# Designing an antibody against a Rieske 2Fe-2S domain-containing protein

The target is a Rieske 2Fe-2S domain-containing protein from Euryarchaeota.

Target sequence: MREKIIGRIEDFPEGRGTGVKLGGLKIAVFNIDGKLYAIHDSCPHKHAPLHESGTNRYNSEKCGGTFLGEIDLELKMIKCPWHGLRFDLETGESPVLKRKIPVYNVVVREDGEVAVVV

Starting antibody Fv, numbered sequentially along each chain: VH: QVQLQQSGPELVRPGASVKISCKASGYDFANDPMNWVKQRPGQGLEWIGWIDPYSGKTKYNEKFKGKATLTVDKSSSTAFMQLSSLTSEDSAVYFCATTIFHGMDYWGQGTTVTVSS VL: DIVMTQAAFSNPVTLGTSASISCRSSKSLLDSGGNIRLYWYLQRPGQSPQLLIYRLSNRYSGVPDRFSGSGSGTDFALRISRVEAEDVGVYYCGQDLRYIVTFGTGTKLELK

Computed backbone of the complex, before any changes:
């Protein structure tokens, strides 16, 4: 396994997701209390960009009340912004779907560089 | 349709315990936390806590730590709240409520608990 | 804990006129995603609470457009235009910042 640099710690603000591309790989990074979590940036249900969890980006009229993505800081989970499916940031598991989202180990180096292990 | 069906009214003695249930249907029970809310007669709403059916994790209002215990049974899509060491202060209507889309957007019908000597 | 403050009663209103219900929080309700996590609930007599307004000003599905929410900082209001008899009940503001929920004490809307 190799470390691949994806940015600096300053590029990953707390309280929201950040989308990163590493070649063809789409990665969503979340900062919770200074710890970074990285998952594949595509919901396995309908391919929603999971880095948009915790934002109010979609019209509430589509689903009789919007499935807005949220960061669940207490549970270390995120909620898909399109359909409200939840995923564990440590395991990639969903309470509902049997498929896991790939998760990536994140390394924060002493100089502030951030890498994922792929 | 999303429905939260609560167990029937309870008449209990001081010092006893009671366990009330909230059966969910019309959505995937494991996906969303279940909240519990207390309302004493003629009074406002008090949040007791929530339980995440997936992980079993809970969060309690500090006022209810030691009073309320939240559990779930995923196989029956049912959430439970046990109230211990009952006093007259525990006489209330208790609601379960969940967040499917926003806030507490789905509520059970309420369970009346009456603590009488 | 974030304290939510409401008056116990609104001024009684005449059917078809407007009403305003105020709510104040002890702290900002702005989350890290830029949302103000302020909610309005109506409890009609003998019923469970129902969600009217989420995240400050958004009407929940099926809620009539005569209900509107507004506010800034720590001061919030629910406005009801053209009050109808079915609007009678107790209105609660609530917040869920950091997944800890608190409600205001409720404001009873009465008709003249």
């Amino acid at each position: 396994m190799r470390e691949k640099i994806i940015g600096r710690i300053e590029d990953f603000p707390e309280g929201r997701g950040t989308g990163v591309k590493l070649g063809g790989l789409k990665i969503a990074v979340f900062n919770i209390d200074g710890k970074l979590y990285a998952i594949h940036d595509s919901c396995p249900h309908k391919h929603a960009p999971l880095h948009e969890s915790g934002t109010n980006r979609y019209n509430s009229e589509k689903c009789g009340g919007t499935f807005l993505g949220e960061i669940d800081l207490e549970l270390k989970m995120i909620k898909c912004p399109w359909h409200g499916l939840r995923f564990d940031l440590e395991t990639g598991e969903s309470p509902v779907l049997k498929r896991k989202i790939p998760v990536y180990n994140v390394v924060v180096r002493e100089d502030g560089e951030v890498a994922v292990v792929v | 349709q999303v429905q939260l069906q609560q167990s029937g009214p309870e008449l209990v003695r001081p010092g006893a315990s009671v366990k009330i249930s909230c059966k969910a249907s019309g959505y995937d029970f494991a996906n969303d936390p279940m909240n519990w809310v207390k309302q004493r007669p003629g009074q406002g709403l008090e949040w007791i806590g929530w339980i995440d059916p997936y992980s079993g994790k809970t969060k309690y209002n500090e006022k209810f730590k030691g009073k309320a215990t939240l559990t779930v049974d995923k196989s029956s899509s049912t959430a439970f709240m046990q109230l211990s060491s009952l006093t007259s202060e525990d006489s209330a209507v208790y609601f379960c409520a969940t967040t499917i889309f926003h806030g507490m957007d789905y509520w059970g019908q309420g369970t009346t608990v009456t603590v009488s000597s | 804990d974030i304290v939510m403050t409401q008056a116990a009663f609104s001024n009684p209103v005449t059917l078809g006129t407007s009403a305003s219900i105020s709510c104040r929080s002890s702290k900002s309700l702005l989350d890290s995603g830029g949302n103000i996590r302020l909610y309005w609930y109506l409890q009609r007599p003998g019923q469970s609470p129902q969600l009217l307004i989420y995240r400050l000003s958004n009407r929940y599905s099926g809620v009539p457009d005569r209900f509107s929410g507004s506010g800034s900082g720590t001061d919030f209001a629910l406005r009801i235009s053209r009050v109808e008899a079915e609007d009678v009940g107790v209105y609660y503001c609530g917040q869920d910042l950091r997944y800890i929920v608190t409600f205001g004490t409720g404001t009873k809307l009465e008709l003249k």

All structures and outcomes here come from computation, not from experiment.

## Trial 1: light Y99S

With light Y99S, the binder's predicted hold on the target tightens. In CDR-L3, the tyrosine lies against target D72 and hydrogen bonds to the backbone of target I71, whereas serine only grazes target D72 and E74. The lost contacts don't explain a gain, though the ring may fit poorly beside this acidic stretch. The mutation joins the parent sequence.

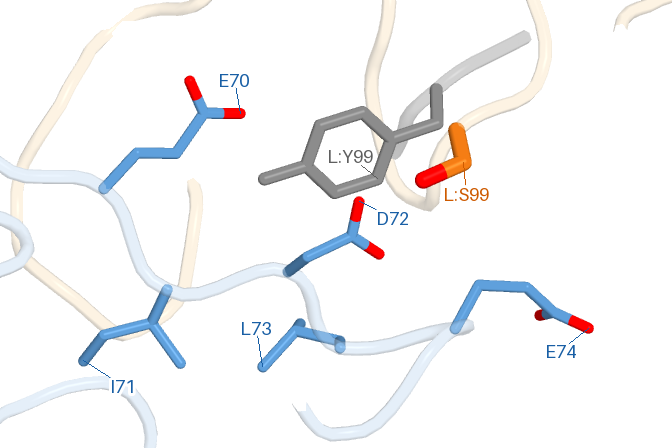
Light Y99S beside target I71, D72 and E74, with the old side chain in gray, the new one in orange and the target's residues in blue. Here and below, any dashes link polar atoms that lie close in one sampled model; only those that persist from model to model count as bonds in the text.

## Trial 2: light S32Y

Carrying light S32Y, the binder forms a predicted interaction that about matches that of the parent sequence. This CDR-L1 serine touches target E14 and hydrogen bonds to the backbone of target G15. Tyrosine covers both residues and bonds to target R16 through its own backbone, while heavy K57 loses a salt bridge to target E74. The trade appears even, and serine stays.

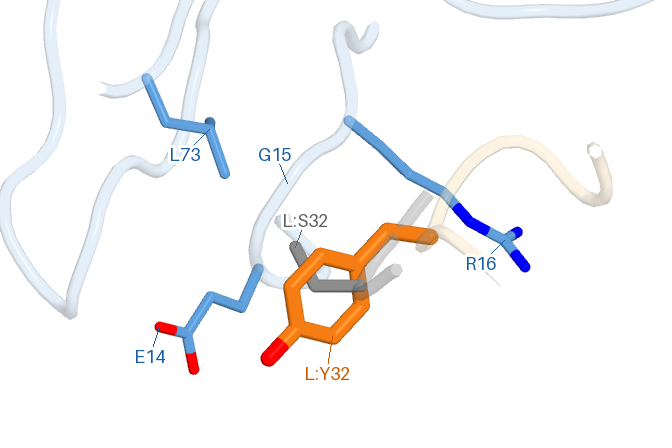
Light S32Y with target E14, G15 and R16.

## Trial 3: heavy D52T

The predicted outcome of heavy D52T is a loss of binding. Both residues rest against target L75 from CDR-H2. Elsewhere, small contacts appear with target P95 and E74, but light N35 loses its hydrogen bond to the backbone of target G54, and light R98 leaves target L73.

The negative charge may matter: D52 pairs with target R86 in the starting design, although that salt bridge is absent from the current parent's model. Aspartate is retained.

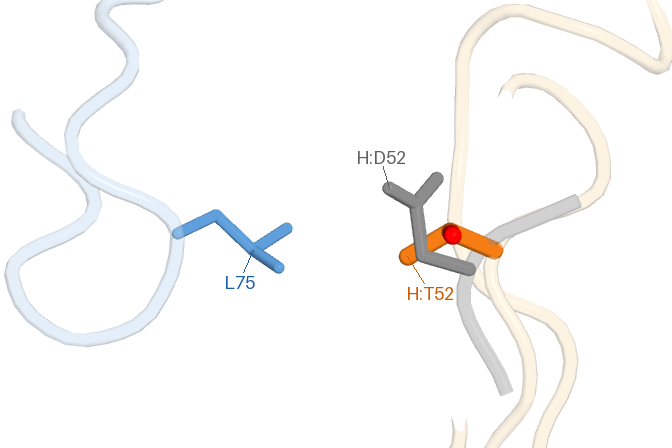
Heavy D52T next to target L75.

## Trial 4: heavy K59L

With heavy K59L, the modelled hold on the target is essentially unchanged. The CDR-H2 lysine forms a salt bridge with target E74, which leucine merely brushes. That pair seems to contribute little, as is common when water competes for the charges. The mutation is not kept.

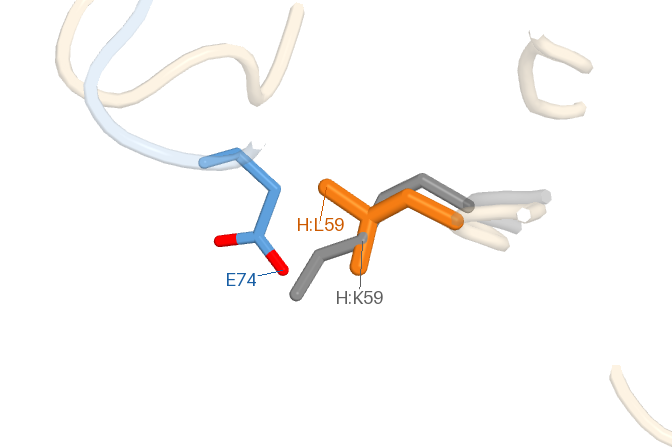
Heavy K59L near target E74.

## Trial 5: heavy W50V

Carrying heavy W50V, the binder is predicted to interact more weakly than the parent sequence. The CDR-H2 tryptophan lies across target E74 and L75, while valine makes no lasting contact. Heavy K57 also loses its salt bridge to target E74, although heavy D52 gains one to target R86. A broad ring probably shields the target's leucine in a way that a short side chain cannot, and W50 stays.

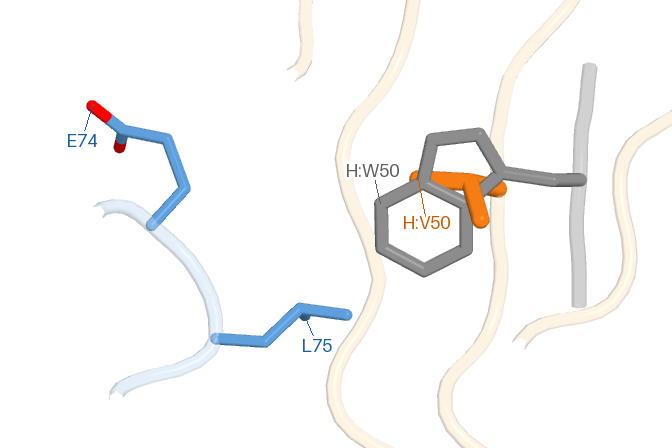
Heavy W50V with target E74 and L75.

## Trial 6: light S32G

The computed outcome of light S32G is a gain in binding. Glycine gives up serine's contact with target E14 and its bond to the backbone of target G15, and only skims this region. Elsewhere, heavy H102 meets target T66 and light R55 hydrogen bonds to the backbone of target G69, while heavy K57 loses its salt bridge to target E74.

Since serine and tyrosine perform alike here, size alone is an unlikely explanation. Glycine's backbone freedom may help the binder settle. The parent sequence now carries light Y99S and S32G.

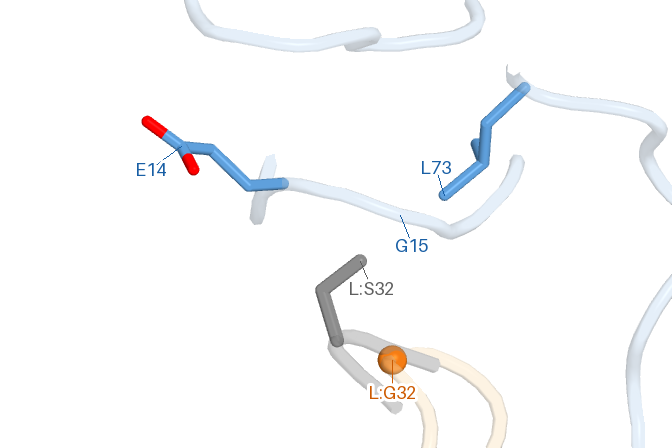
Light S32G beside target E14 and G15.

## Trial 7: heavy H102Y

With heavy H102Y, the predicted hold stays about the same. The CDR-H3 histidine touches target T66 and hydrogen bonds to the backbone of target F67. Tyrosine preserves that bond and leans on F67 instead, apparently an equivalent arrangement. Histidine remains.

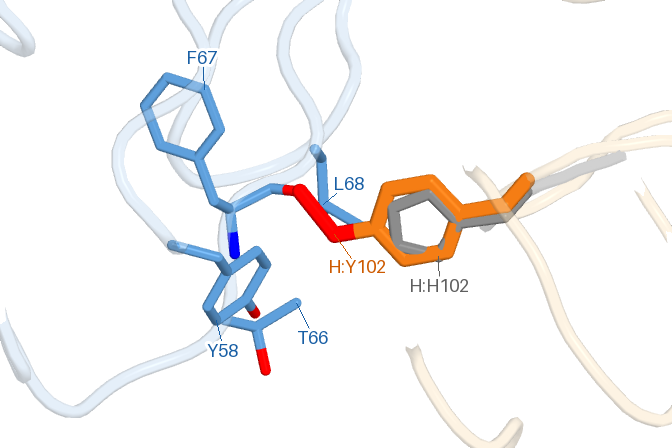
Heavy H102Y with target T66, F67 and L68.

## Trial 8: heavy A30I and light G33L

Carrying heavy A30I and light G33L, the binder forms a far weaker predicted interaction than the parent sequence. In CDR-H1, isoleucine firms up alanine's faint contact with target P95. In CDR-L1, glycine sits lightly against target G15, R16 and G54 through N56, whereas leucine presses on R16 and G54. Heavy T99 gains a backbone hydrogen bond to target K79, and heavy H102 leaves target T66.

The added bulk may crowd the interface, but this trial cannot tell which mutation is responsible. Both are dropped.

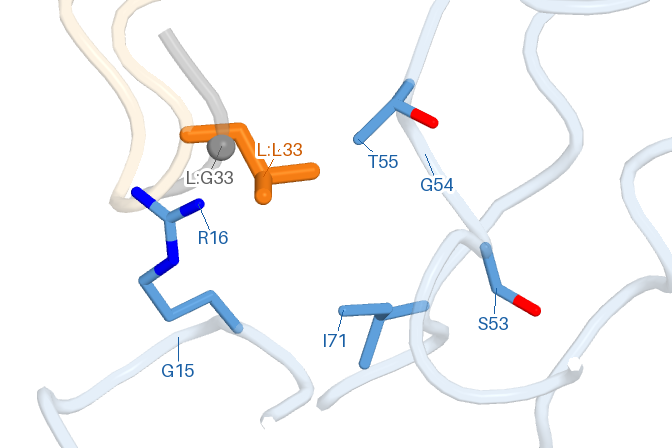
Light G33L among target G15, R16, G54 and T55.

## Trial 9: heavy F101I

The predicted outcome of heavy F101I is no real change in binding. The CDR-H3 phenylalanine contacts target L68, isoleucine contacts neighbouring F67, and heavy H102 slips off target T66. This hydrophobic patch seems to accept either an aromatic or an aliphatic partner. The parent sequence keeps F101.

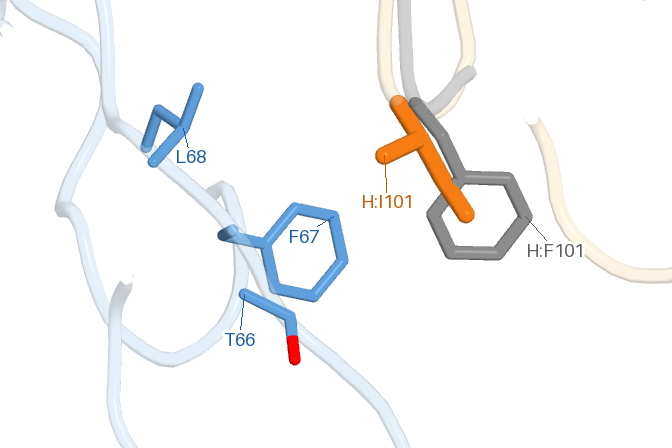
Heavy F101I beside target F67 and L68.

## Trial 10: heavy H102T

With heavy H102T, the computed hold is much as before. Threonine rests against target L68, giving up histidine's contact with target T66 and its bond to the backbone of target F67. Three quite different side chains perform similarly here, suggesting that neither the ring nor that bond is essential. Histidine stays.

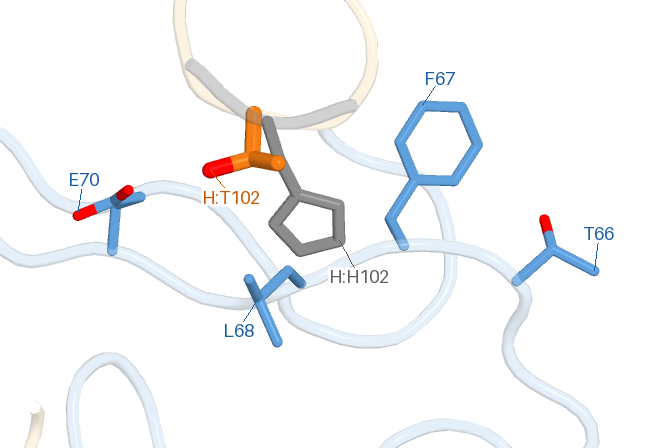
Heavy H102T with target T66, F67 and L68.

## Trial 11: light R98K

Carrying light R98K, the binder has a weaker predicted interaction than the parent sequence. The CDR-L3 arginine forms a salt bridge with target D33 and lies along target L73, while lysine finds no stable partner. Heavy Y54 gains contact with target M77 and heavy K57 pairs with target E74, but these do not make up the difference.

Positive charge alone seems insufficient. Arginine's longer reach and flat, hydrogen-bonding tip probably suit this site, so it is retained.

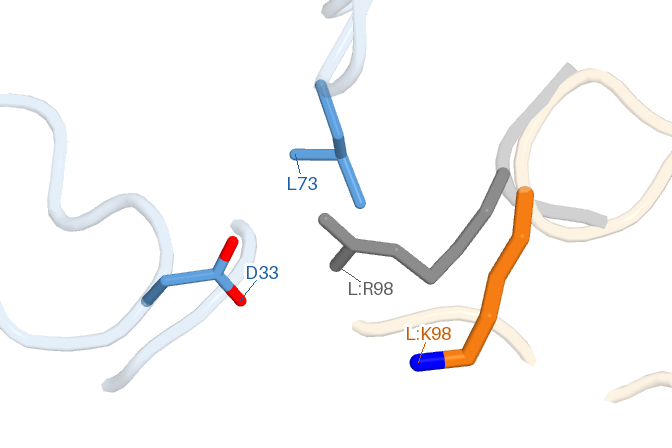
Light R98K with target D33 and L73.

## Trial 12: light G33Y

The predicted outcome of light G33Y is a large loss of binding. Glycine lies close to target G15, R16 and G54 through N56. With tyrosine, the complex cannot be modelled reliably, so there are no new contacts to interpret. Both variants with a bulky residue here fare far worse, which suggests a tight space or a backbone shape that needs glycine. G33 stays.

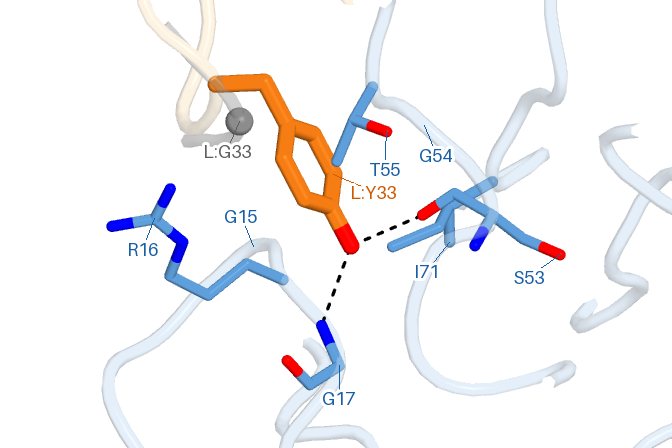
Light G33Y among target G15, R16, G54 and T55.

## Trial 13: light G34Y

With light G34Y, the predicted hold hardly changes. This next CDR-L1 glycine only grazes target N56. Tyrosine lies against target R16 and hydrogen bonds to it, while its backbone bonds to target N56. There appears to be room for a ring here, but the extra contacts bring no clear benefit, and the mutation is left out.

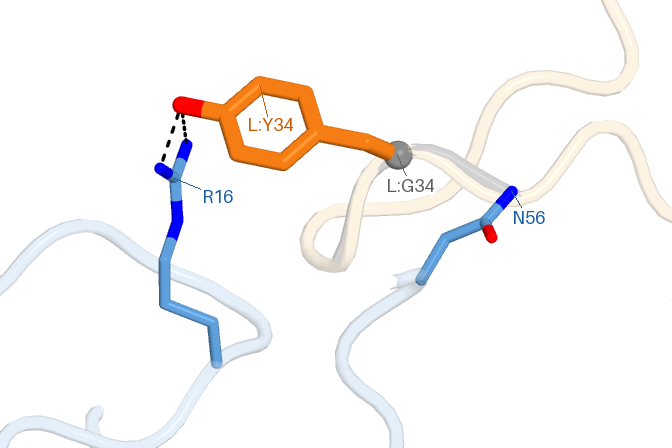
Light G34Y with target R16 and N56.

## Trial 14: light G32Y and light S99N

Carrying light G32Y and S99N, the binder is predicted to interact far more weakly than the parent sequence. Where glycine skims the surface, tyrosine again covers target E14 and G15 and makes a backbone bond to target R16. Asparagine, like serine, only brushes target D72 and E74, and also grazes target L73.

These contacts don't explain so large a drop. Giving up the favored glycine may contribute, but the two effects cannot be separated, and neither mutation is kept.

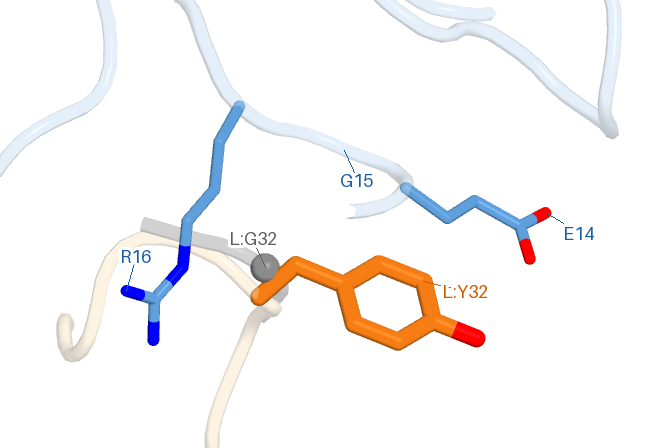
Light G32Y beside target E14, G15 and R16.

## Trial 15: heavy D28Y and heavy D32N

The computed outcome of heavy D28Y with D32N is a gain in binding. Both sit in CDR-H1. Tyrosine takes over aspartate's contact with target V96, and asparagine replaces a salt bridge to target K79 with a hydrogen bond. Target R86 gains a backbone bond from heavy A30 and a salt bridge from heavy D52. Heavy Y54 meets target M77, while heavy I100 loses a backbone bond to target K79.

A ring plausibly suits valine better than a charge does, and a neutral amide is easier to bury. Neither mutation is tested alone, so the credit belongs to the pair, and both are kept.

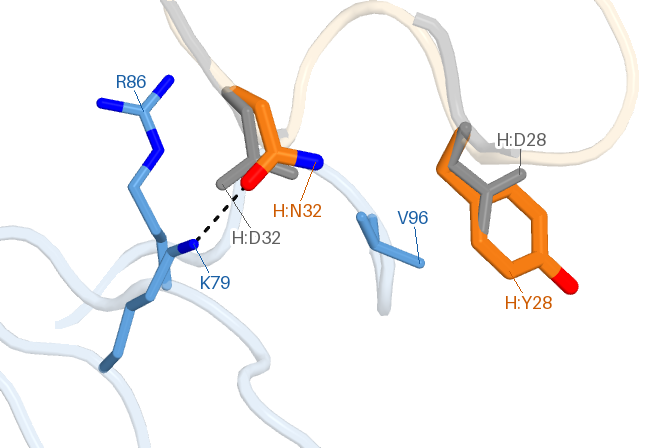
Heavy D28Y and D32N with target K79, R86 and V96.

## The final design

The best design combines light Y99S and S32G with heavy D28Y and D32N. Its modelled interface is confident, and its predicted binding is far better than that of the starting design.

Final sequence: VH: QVQLQQSGPELVRPGASVKISCKASGYYFANNPMNWVKQRPGQGLEWIGWIDPYSGKTKYNEKFKGKATLTVDKSSSTAFMQLSSLTSEDSAVYFCATTIFHGMDYWGQGTTVTVSS VL: DIVMTQAAFSNPVTLGTSASISCRSSKSLLDGGGNIRLYWYLQRPGQSPQLLIYRLSNRYSGVPDRFSGSGSGTDFALRISRVEAEDVGVYYCGQDLRSIVTFGTGTKLELK

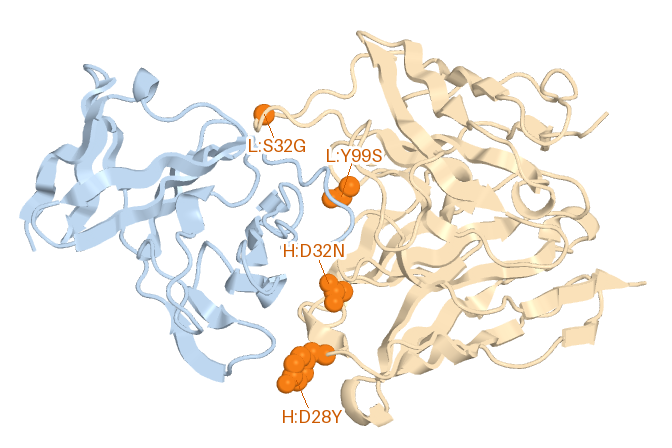
The whole final complex, with the target in pale blue, the binder in pale orange and side chains that differ from the start as orange spheres.

## What this target wants from a binder

The predictions favor a large aromatic at heavy 50 against target L75, aspartate at heavy 52 near target R86, and arginine at light 98 reaching target D33, L73 and E74. Valine, threonine and lysine, respectively, each weaken predicted binding. The models also favor glycine at light 32 and 33, serine over tyrosine at light 99, and heavy Y28 with N32 facing target V96 and K79.

Other contacts in the final model are untested by mutation. Heavy N31 hydrogen bonds to the backbone of target G84 and R86, heavy Y54 meets target M77, E93 and P95, and light R37 and R55 both pair with target E70.

Heavy 59, 101 and 102 and light 34 tolerate the replacements tried, without a predicted gain. Above all, the predictions argue against bulk at light 33, and against assuming that more contacts mean tighter binding.